# Designing a minibinder against NifZ

The target was the protein NifZ from Klebsiella oxytoca.

Target sequence: MRPKFTFSEEVRVVRAIRNDGTVAGFAPGALLVRRGSTGFVRDWGVFLQDQIIYQIHFPETDRIIGCREQELIPITQPWLAGNLQYRDSVTCQMALAVNGDVVVSAGQRGRVEATDRGELGDSYTVDFSGRWFRVPVQAIALIEEREE

Starting minibinder: NKEYNMKLTVRQLGDFLEVIVEYEGTKIPVIIMDKDLPPGLSDEELMEIIREIGNKVLRKYYAQ

This is the structural model for those sequences.
């Protein structure tokens, strides 16, 4: 497995990072890194068999916080706050049929697991109750979650 | 298995098909990935597959 980011590379976090209870000095659920924050790669490791975690130094707070690879983009990649991002909660706006069967209904909730750049346009891989499906952006709408 | 006298409007949306299934004033949009369709279909074969999907959508919509 080759890491996507290298030592000293500047990256942007595309979702808020909250304490899962393992960071001393902060309450569980406390906000550690704001969405859109930038920092520098200091280290990386493989955890939980194939999960790459980067140790990112955030100069604004002078903290080193572990971030998943899917939570990061290169600083050179365009980013607009409000675009659908990794782990955003969404509602499916349309029925989705796969192999002739309806597998997702309109109104069903899901969570973004990846953004995909296809030759025919951008799409999202969304986790609908444990099943992952690729859908066009037109088929989903953001459910706003509180930052606190 | 109930079959519905539906109207279908099909358009390409990237590598997906958007199908509007219309029945008795109700319009239900459906997304189908092109790769889920057998290759080499005639237009008639394609519309039959889409109609069966439409029947499944409508059965689910009116299910109790």
């Amino acid at each position: 497995m080759r890491p996507k980011f290298t030592f000293s590379e500047e990256v942007r976090v595309v979702r808020a990072i909250r304490n899962d209870g393992t960071v001393a000095g902060f309450a569980p659920g406390a906000l550690l890194v704001r969405r859109g924050s930038t920092g520098f790669v200091r280290d990386w490791g493989v955890f939980l068999q194939d999960q790459i975690i980067y140790q990112i130094h955030f100069p604004e707070t002078d903290r080193i916080i572990g971030c998943r690879e899917q939570e990061l983009i290169p600083i050179t990649q365009p980013w607009l706050a409000g675009n659908l991002q990794y782990r955003d909660s969404v509602t499916c706006q349309m029925a989705l049929a796969v192999n002739g069967d309806v597998v997702v209904s309109a109104g069903q909730r899901g969570r973004v697991e990846a953004t995909d750049r296809g030759e025919l346009g951008d799409s999202y891989t969304v986790d609908f109750s444990g099943r992952w499906f690729r859908v066009p952006v037109q088929a989903i709408a953001l459910i706003e979650e509180r930052e606190e | 298995n109930k079959e519905y006298n539906m109207k279908l409007t099909v358009r390409q949306l990237g590598d997906f098909l958007e199908v509007i299934v219309e029945y008795e004033g109700t319009k239900i949009p459906v997304i189908i990935m092109d790769k889920d369709l057998p290759p080499g279909l005639s237009d008639e074969e394609l519309m039959e597959i889409i109609r069966e999907i439409g029947n499944k959508v409508l059965r689910k919509y009116y299910a109790q």

All structures and outcomes here were predicted by computer, and none was checked experimentally.

## The binder's strands and helix

The first mutant combined E3N, E18S and Y62F. Binder E18, on the second strand, had grazed target M94, while E3 in a loop and Y62 on the helix had no steady contact. Introducing these mutations kept the predicted affinity about the same. The mutant could not be placed reliably on the target, so contacts offered no explanation. The starting design remained the parent, the design on which further mutations were made.

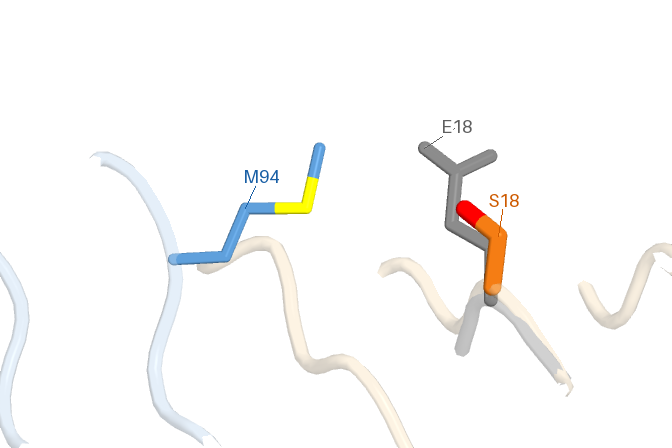
E18S near target M94, with the old side chain gray, the new one orange and the target blue. In every panel, a dashed line is a polar contact in that particular model; some don't hold up in repeat predictions, and the text doesn't count them.

K56I, V57Y and K60D changed the helix. Binder K56 had formed a salt bridge with target D101 and a hydrogen bond to the G100 backbone, V57 had rested on target V102, and K60 had hydrogen-bonded to target S105. The trio was expected to lower affinity and was discarded. No dependable pose emerged, but losing two positive charges and adding a negative one near target D101 may have been unfavorable.

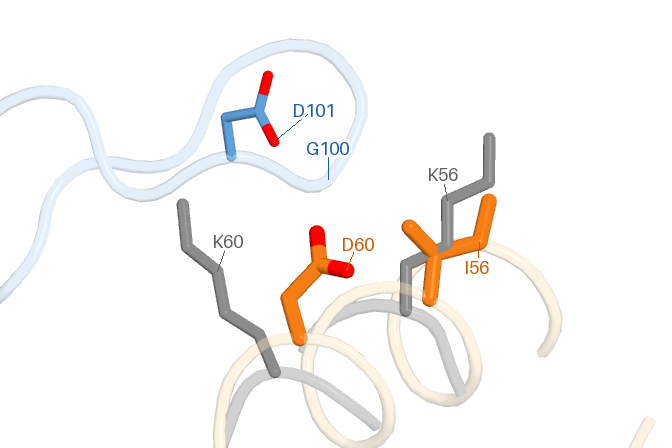
K56I and K60D with target G100 and D101, the parent overlaid on the new pose.

M33P replaced a third-strand methionine that had leaned on target R134. Carrying it, the binder was greatly improved in predicted binding and became the parent. P33 lay against target L96 and V98, binder I31 gained contact with target V135, and K60 lost its bond to target S105. Proline's compact nonpolar ring probably suited this hydrophobic patch, and its restricted backbone may have steadied the strand.

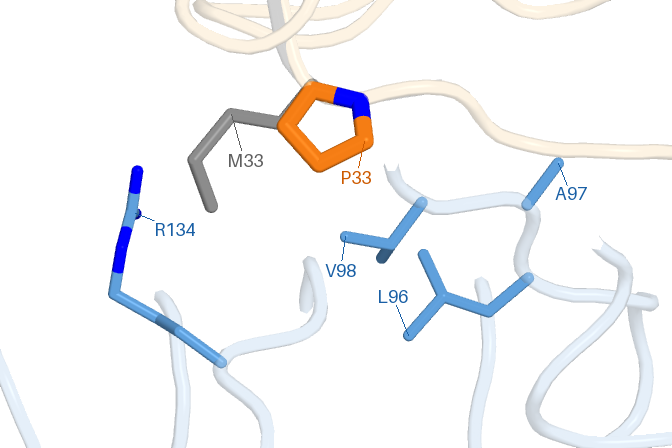
M33P with target L96, A97, V98 and R134.

Next came M6F, F16W and K60V. Binder M6, in a loop, had no steady partner; F16, on the second strand, had covered target R134, V135 and P136; and K60 had touched target V102 and hydrogen-bonded to its backbone. Set against the parent, this variant was predicted to bind tighter, and it was adopted. The larger W16 ring also reached target S123, both V60 and V57 met target V102, and F6 made no lasting contact. Broader packing may have helped, but no single mutation could be credited.

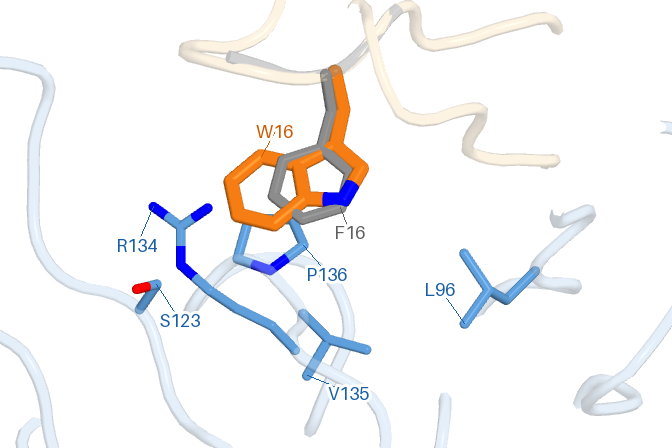
F16W among target L96, S123, R134, V135 and P136.

G14F, P29Q, K56R and V57W were tried together. Binder loop residue G14 had brushed target L120, and third-strand P29 had rested on target M94, with a backbone hydrogen bond to A95. K56 had held target G100 and D101, and V57 had touched target V102. Introducing the four sharply lowered predicted affinity, and the parent stayed. The pose was uncertain; since every replacement was larger, crowding was one possible cause.

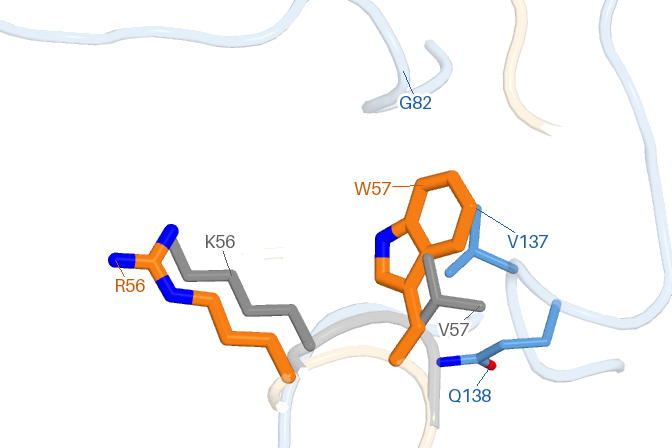
V57W and K56R with target G82, V137 and Q138, the parent overlaid on the new pose.

## The rim of the interface

Q12R, E22D and Y61K altered the first strand, second strand and helix, respectively, at positions without steady target contacts. They were expected to leave affinity roughly intact and were not retained. Although binder V57 picked up target A95, none of the new side chains engaged the target, which probably explained the tolerance.

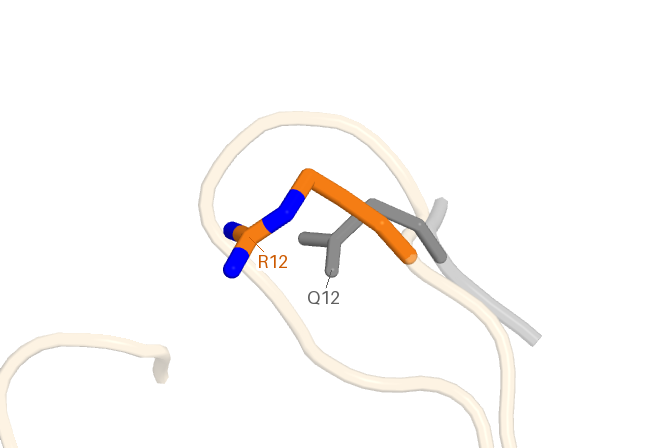
Q12R, with no target residue near enough to draw.

E18L changed only the glutamate that skimmed target M94. With this mutation, the binder was improved in modelled binding and became the parent. L18 settled against M94, though binder V60 lost contact with target V102. A nonpolar leucine was plausibly a better neighbor for methionine than a charged glutamate, which is costly to shield from water.

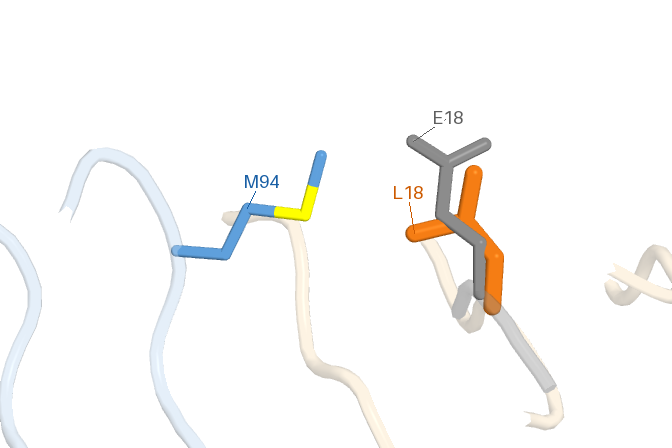
E18L beside target M94.

Q12R returned alongside I28N, I50V and V60I. Binder Q12, third-strand I28 and helical I50 had no persistent contacts, while V60 had just reached target S105. Compared with the parent, the variant was predicted to bind tighter, and all four mutations were carried forward. I60 packed against target V102, and binder Y61 gained a hydrogen bond to the backbone of target A106. Isoleucine's extra reach may have contributed, but the other three, still without contacts, could have acted through the fold.

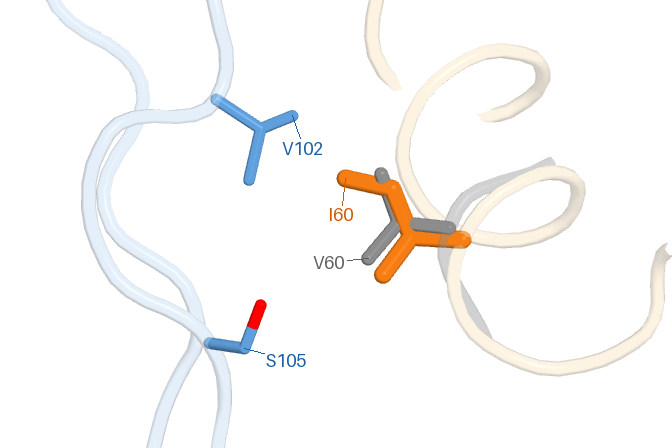
V60I with target V102 and S105.

## The surface around target M94 and P136

W16Q, P29L and I60K replaced three packing residues: W16 had covered target S123 and R134 through P136, P29 had met target M94 and A95, and I60 had touched target V102. Introducing them lowered the computed affinity greatly, and they were dropped. The binder sat differently, with Q16 hydrogen-bonded to the backbone of target R134 and K60 engaging target G100 and D101. L29 touched target M94, L96, V135 and P136 and made backbone bonds to A95 and A97. These had largely been binder I31's contacts, suggesting that the strand had slipped by two residues.

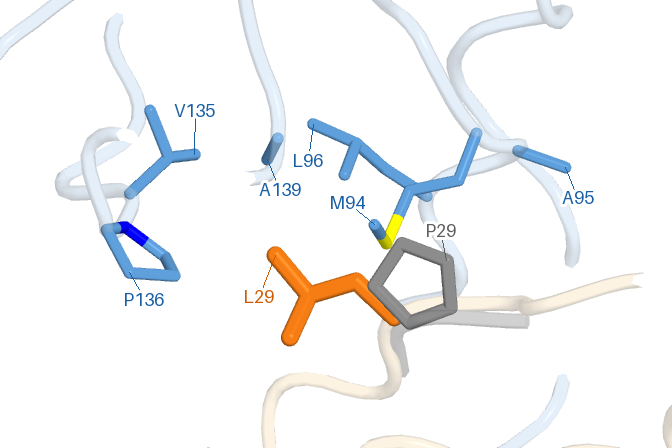
P29L with target M94, A95, L96, V135, P136 and A139, the parent overlaid on the new pose.

P29L was also combined with W16F, P33Y and Y62F. W16 and P29 began with the same partners as before, P33 had lain on target L96 and V98, and Y62 had none. This set was expected to reduce affinity severely, so the parent stood. In an altered pose, F16 kept only target R134, Y33 kept only target V98, and L29 again took up I31's usual contacts. The recurrence implicated P29L, although it was never tested alone.

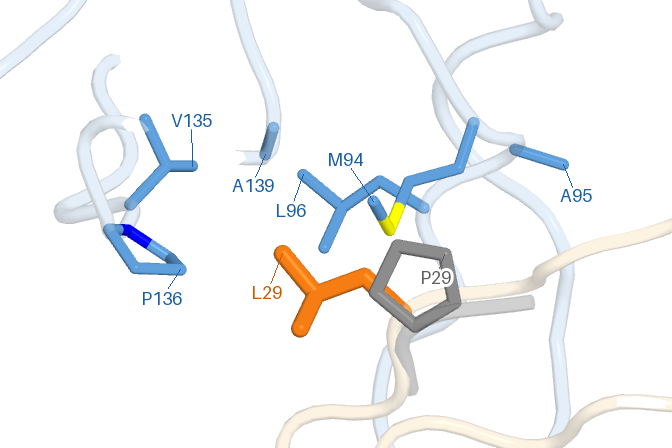
P29L near target M94 through L96, V135, P136 and A139, with the parent superimposed on the new pose.

F6M, W16F and I60K restored three starting residues. F6 had lacked a steady contact, W16 had spanned target S123 and R134 through P136, and I60 had rested on target V102. Carrying these reversions, the binder was essentially unchanged in predicted binding, and the parent was kept. F16 still covered target R134 through P136, and K60 both touched target V102 and bonded to its backbone. Binder D15, V57 and Y61 gained contacts with target L120, V102 and S105, respectively, while D36 lost target V98. Such adjustments may have compensated, and the earlier gain at these positions perhaps depended on the surrounding sequence.

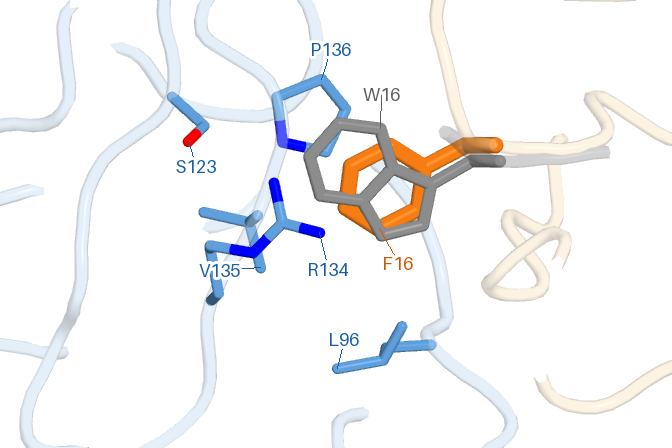
W16F among target L96, S123, R134, V135 and P136.

Another mutant carried F6M, P29A, K56E and Y62F. Of the old residues, only P29, at target M94 and A95, and K56, at target G100 and D101, had made steady contacts. Relative to the parent, this variant was predicted to bind far more weakly and was set aside. It had no trustworthy pose. E56 might have repelled target D101, and alanine lacked proline's ring and rigidity, but these effects could not be separated.

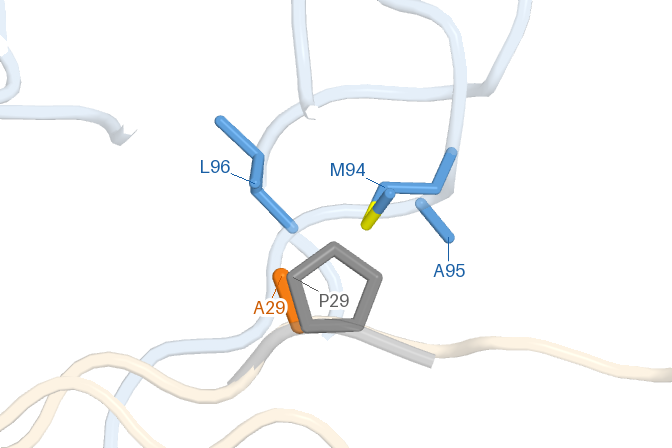
P29A with target M94, A95 and L96, the parent overlaid on the new pose.

W16F was then made alone, shrinking the ring that lay across target S123 and R134 through P136. Introducing it preserved the predicted affinity, more or less, and the parent remained. F16 gave up only S123 among those partners, while binder I53 lost contact with target G100. Either aromatic ring therefore seemed sufficient for this patch.

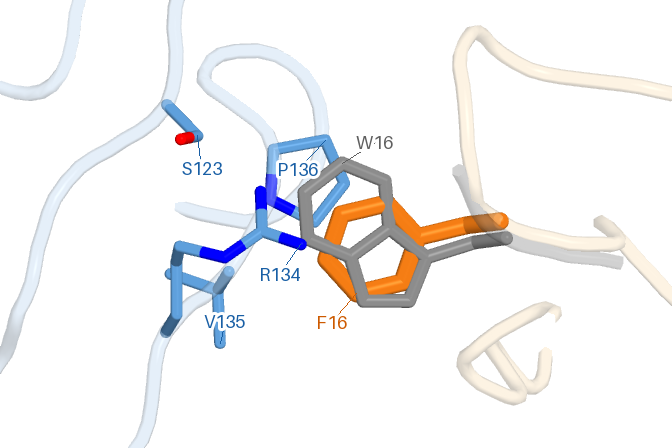
W16F with target S123, R134, V135 and P136.

## Helix and strand beside target A97

E3N was joined by three helix mutations, V50I, I53L and G54A. Only I53 had steadily touched the target, at A97 and G100. The combination was expected to lower affinity and was not kept. L53 retained only A97, and binder L18, D36 and V57 lost packing against target M94, N99 and A95, respectively. These scattered losses suggested that the reshaped helix had subtly disturbed the wider fit.

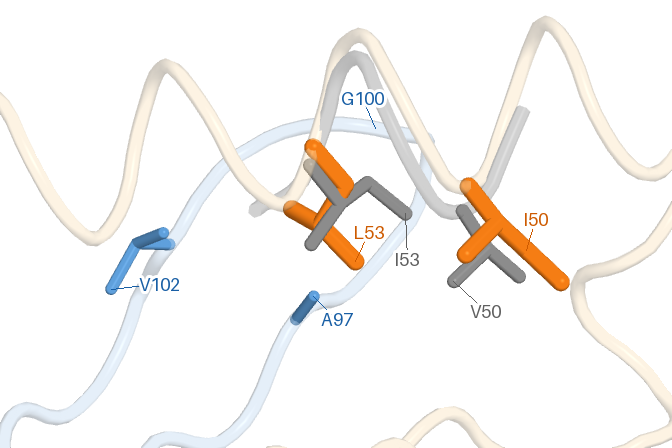
I53L and V50I with target A97, G100 and V102.

I31Y changed a third-strand residue whose backbone had hydrogen-bonded to target A95 and A97 while its side chain nestled against L96, V135 and P136. With tyrosine there, the binder was severely impaired in predicted binding, and the parent was retained. No reliable pose was found. The long, polar-tipped ring probably could not fit the hydrophobic site without disrupting the backbone pairing.

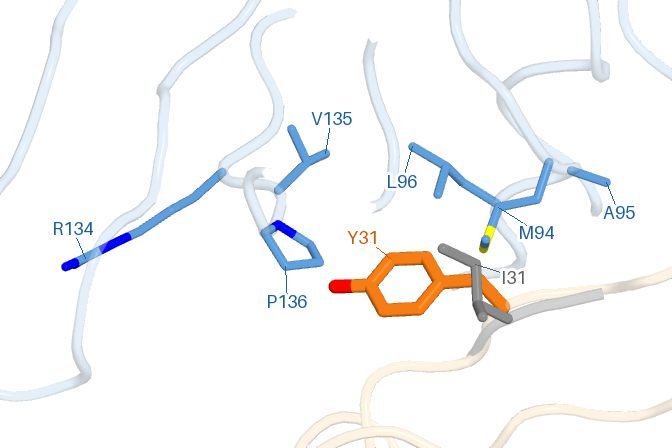
I31Y with target M94 through L96 and R134 through P136, the parent overlaid on the new pose.

## The whole interface

The best design carried M6F, Q12R, F16W, E18L, I28N, M33P, I50V and K60I. It was predicted to bind far better than the starting design, with a confidently modelled interface.

Final sequence: NKEYNFKLTVRRLGDWLLVIVEYEGTKNPVIIPDKDLPPGLSDEELMEIVREIGNKVLRIYYAQ

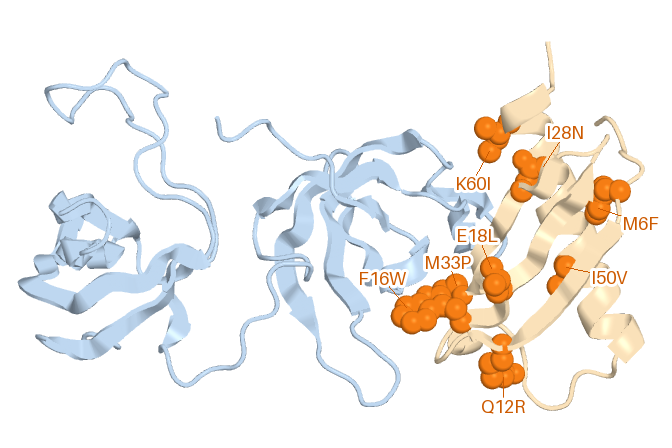
The final complex, with the target pale blue, the binder pale orange and side chains that differ from the start as orange spheres.

The predictions favored a binder strand paired with the backbone of target A95 and A97, bearing compact nonpolar side chains: P29 on target M94, I31 against target L96, V135 and P136, and P33 on target L96 and V98. Single mutations most clearly supported P33, I31 and, on the neighboring strand, L18 against target M94.

Around that core, the favored designs placed phenylalanine or tryptophan at binder position 16, kept I53 against target A97, and formed salt bridges from D15 to target R134 and from K56 to target D101. Binder position 60 accepted isoleucine or lysine against target V102. The predictions argued against tyrosine at position 31 and, with less certainty because the mutations came in groups, against replacing P29 or K56 or repacking the helix around I53.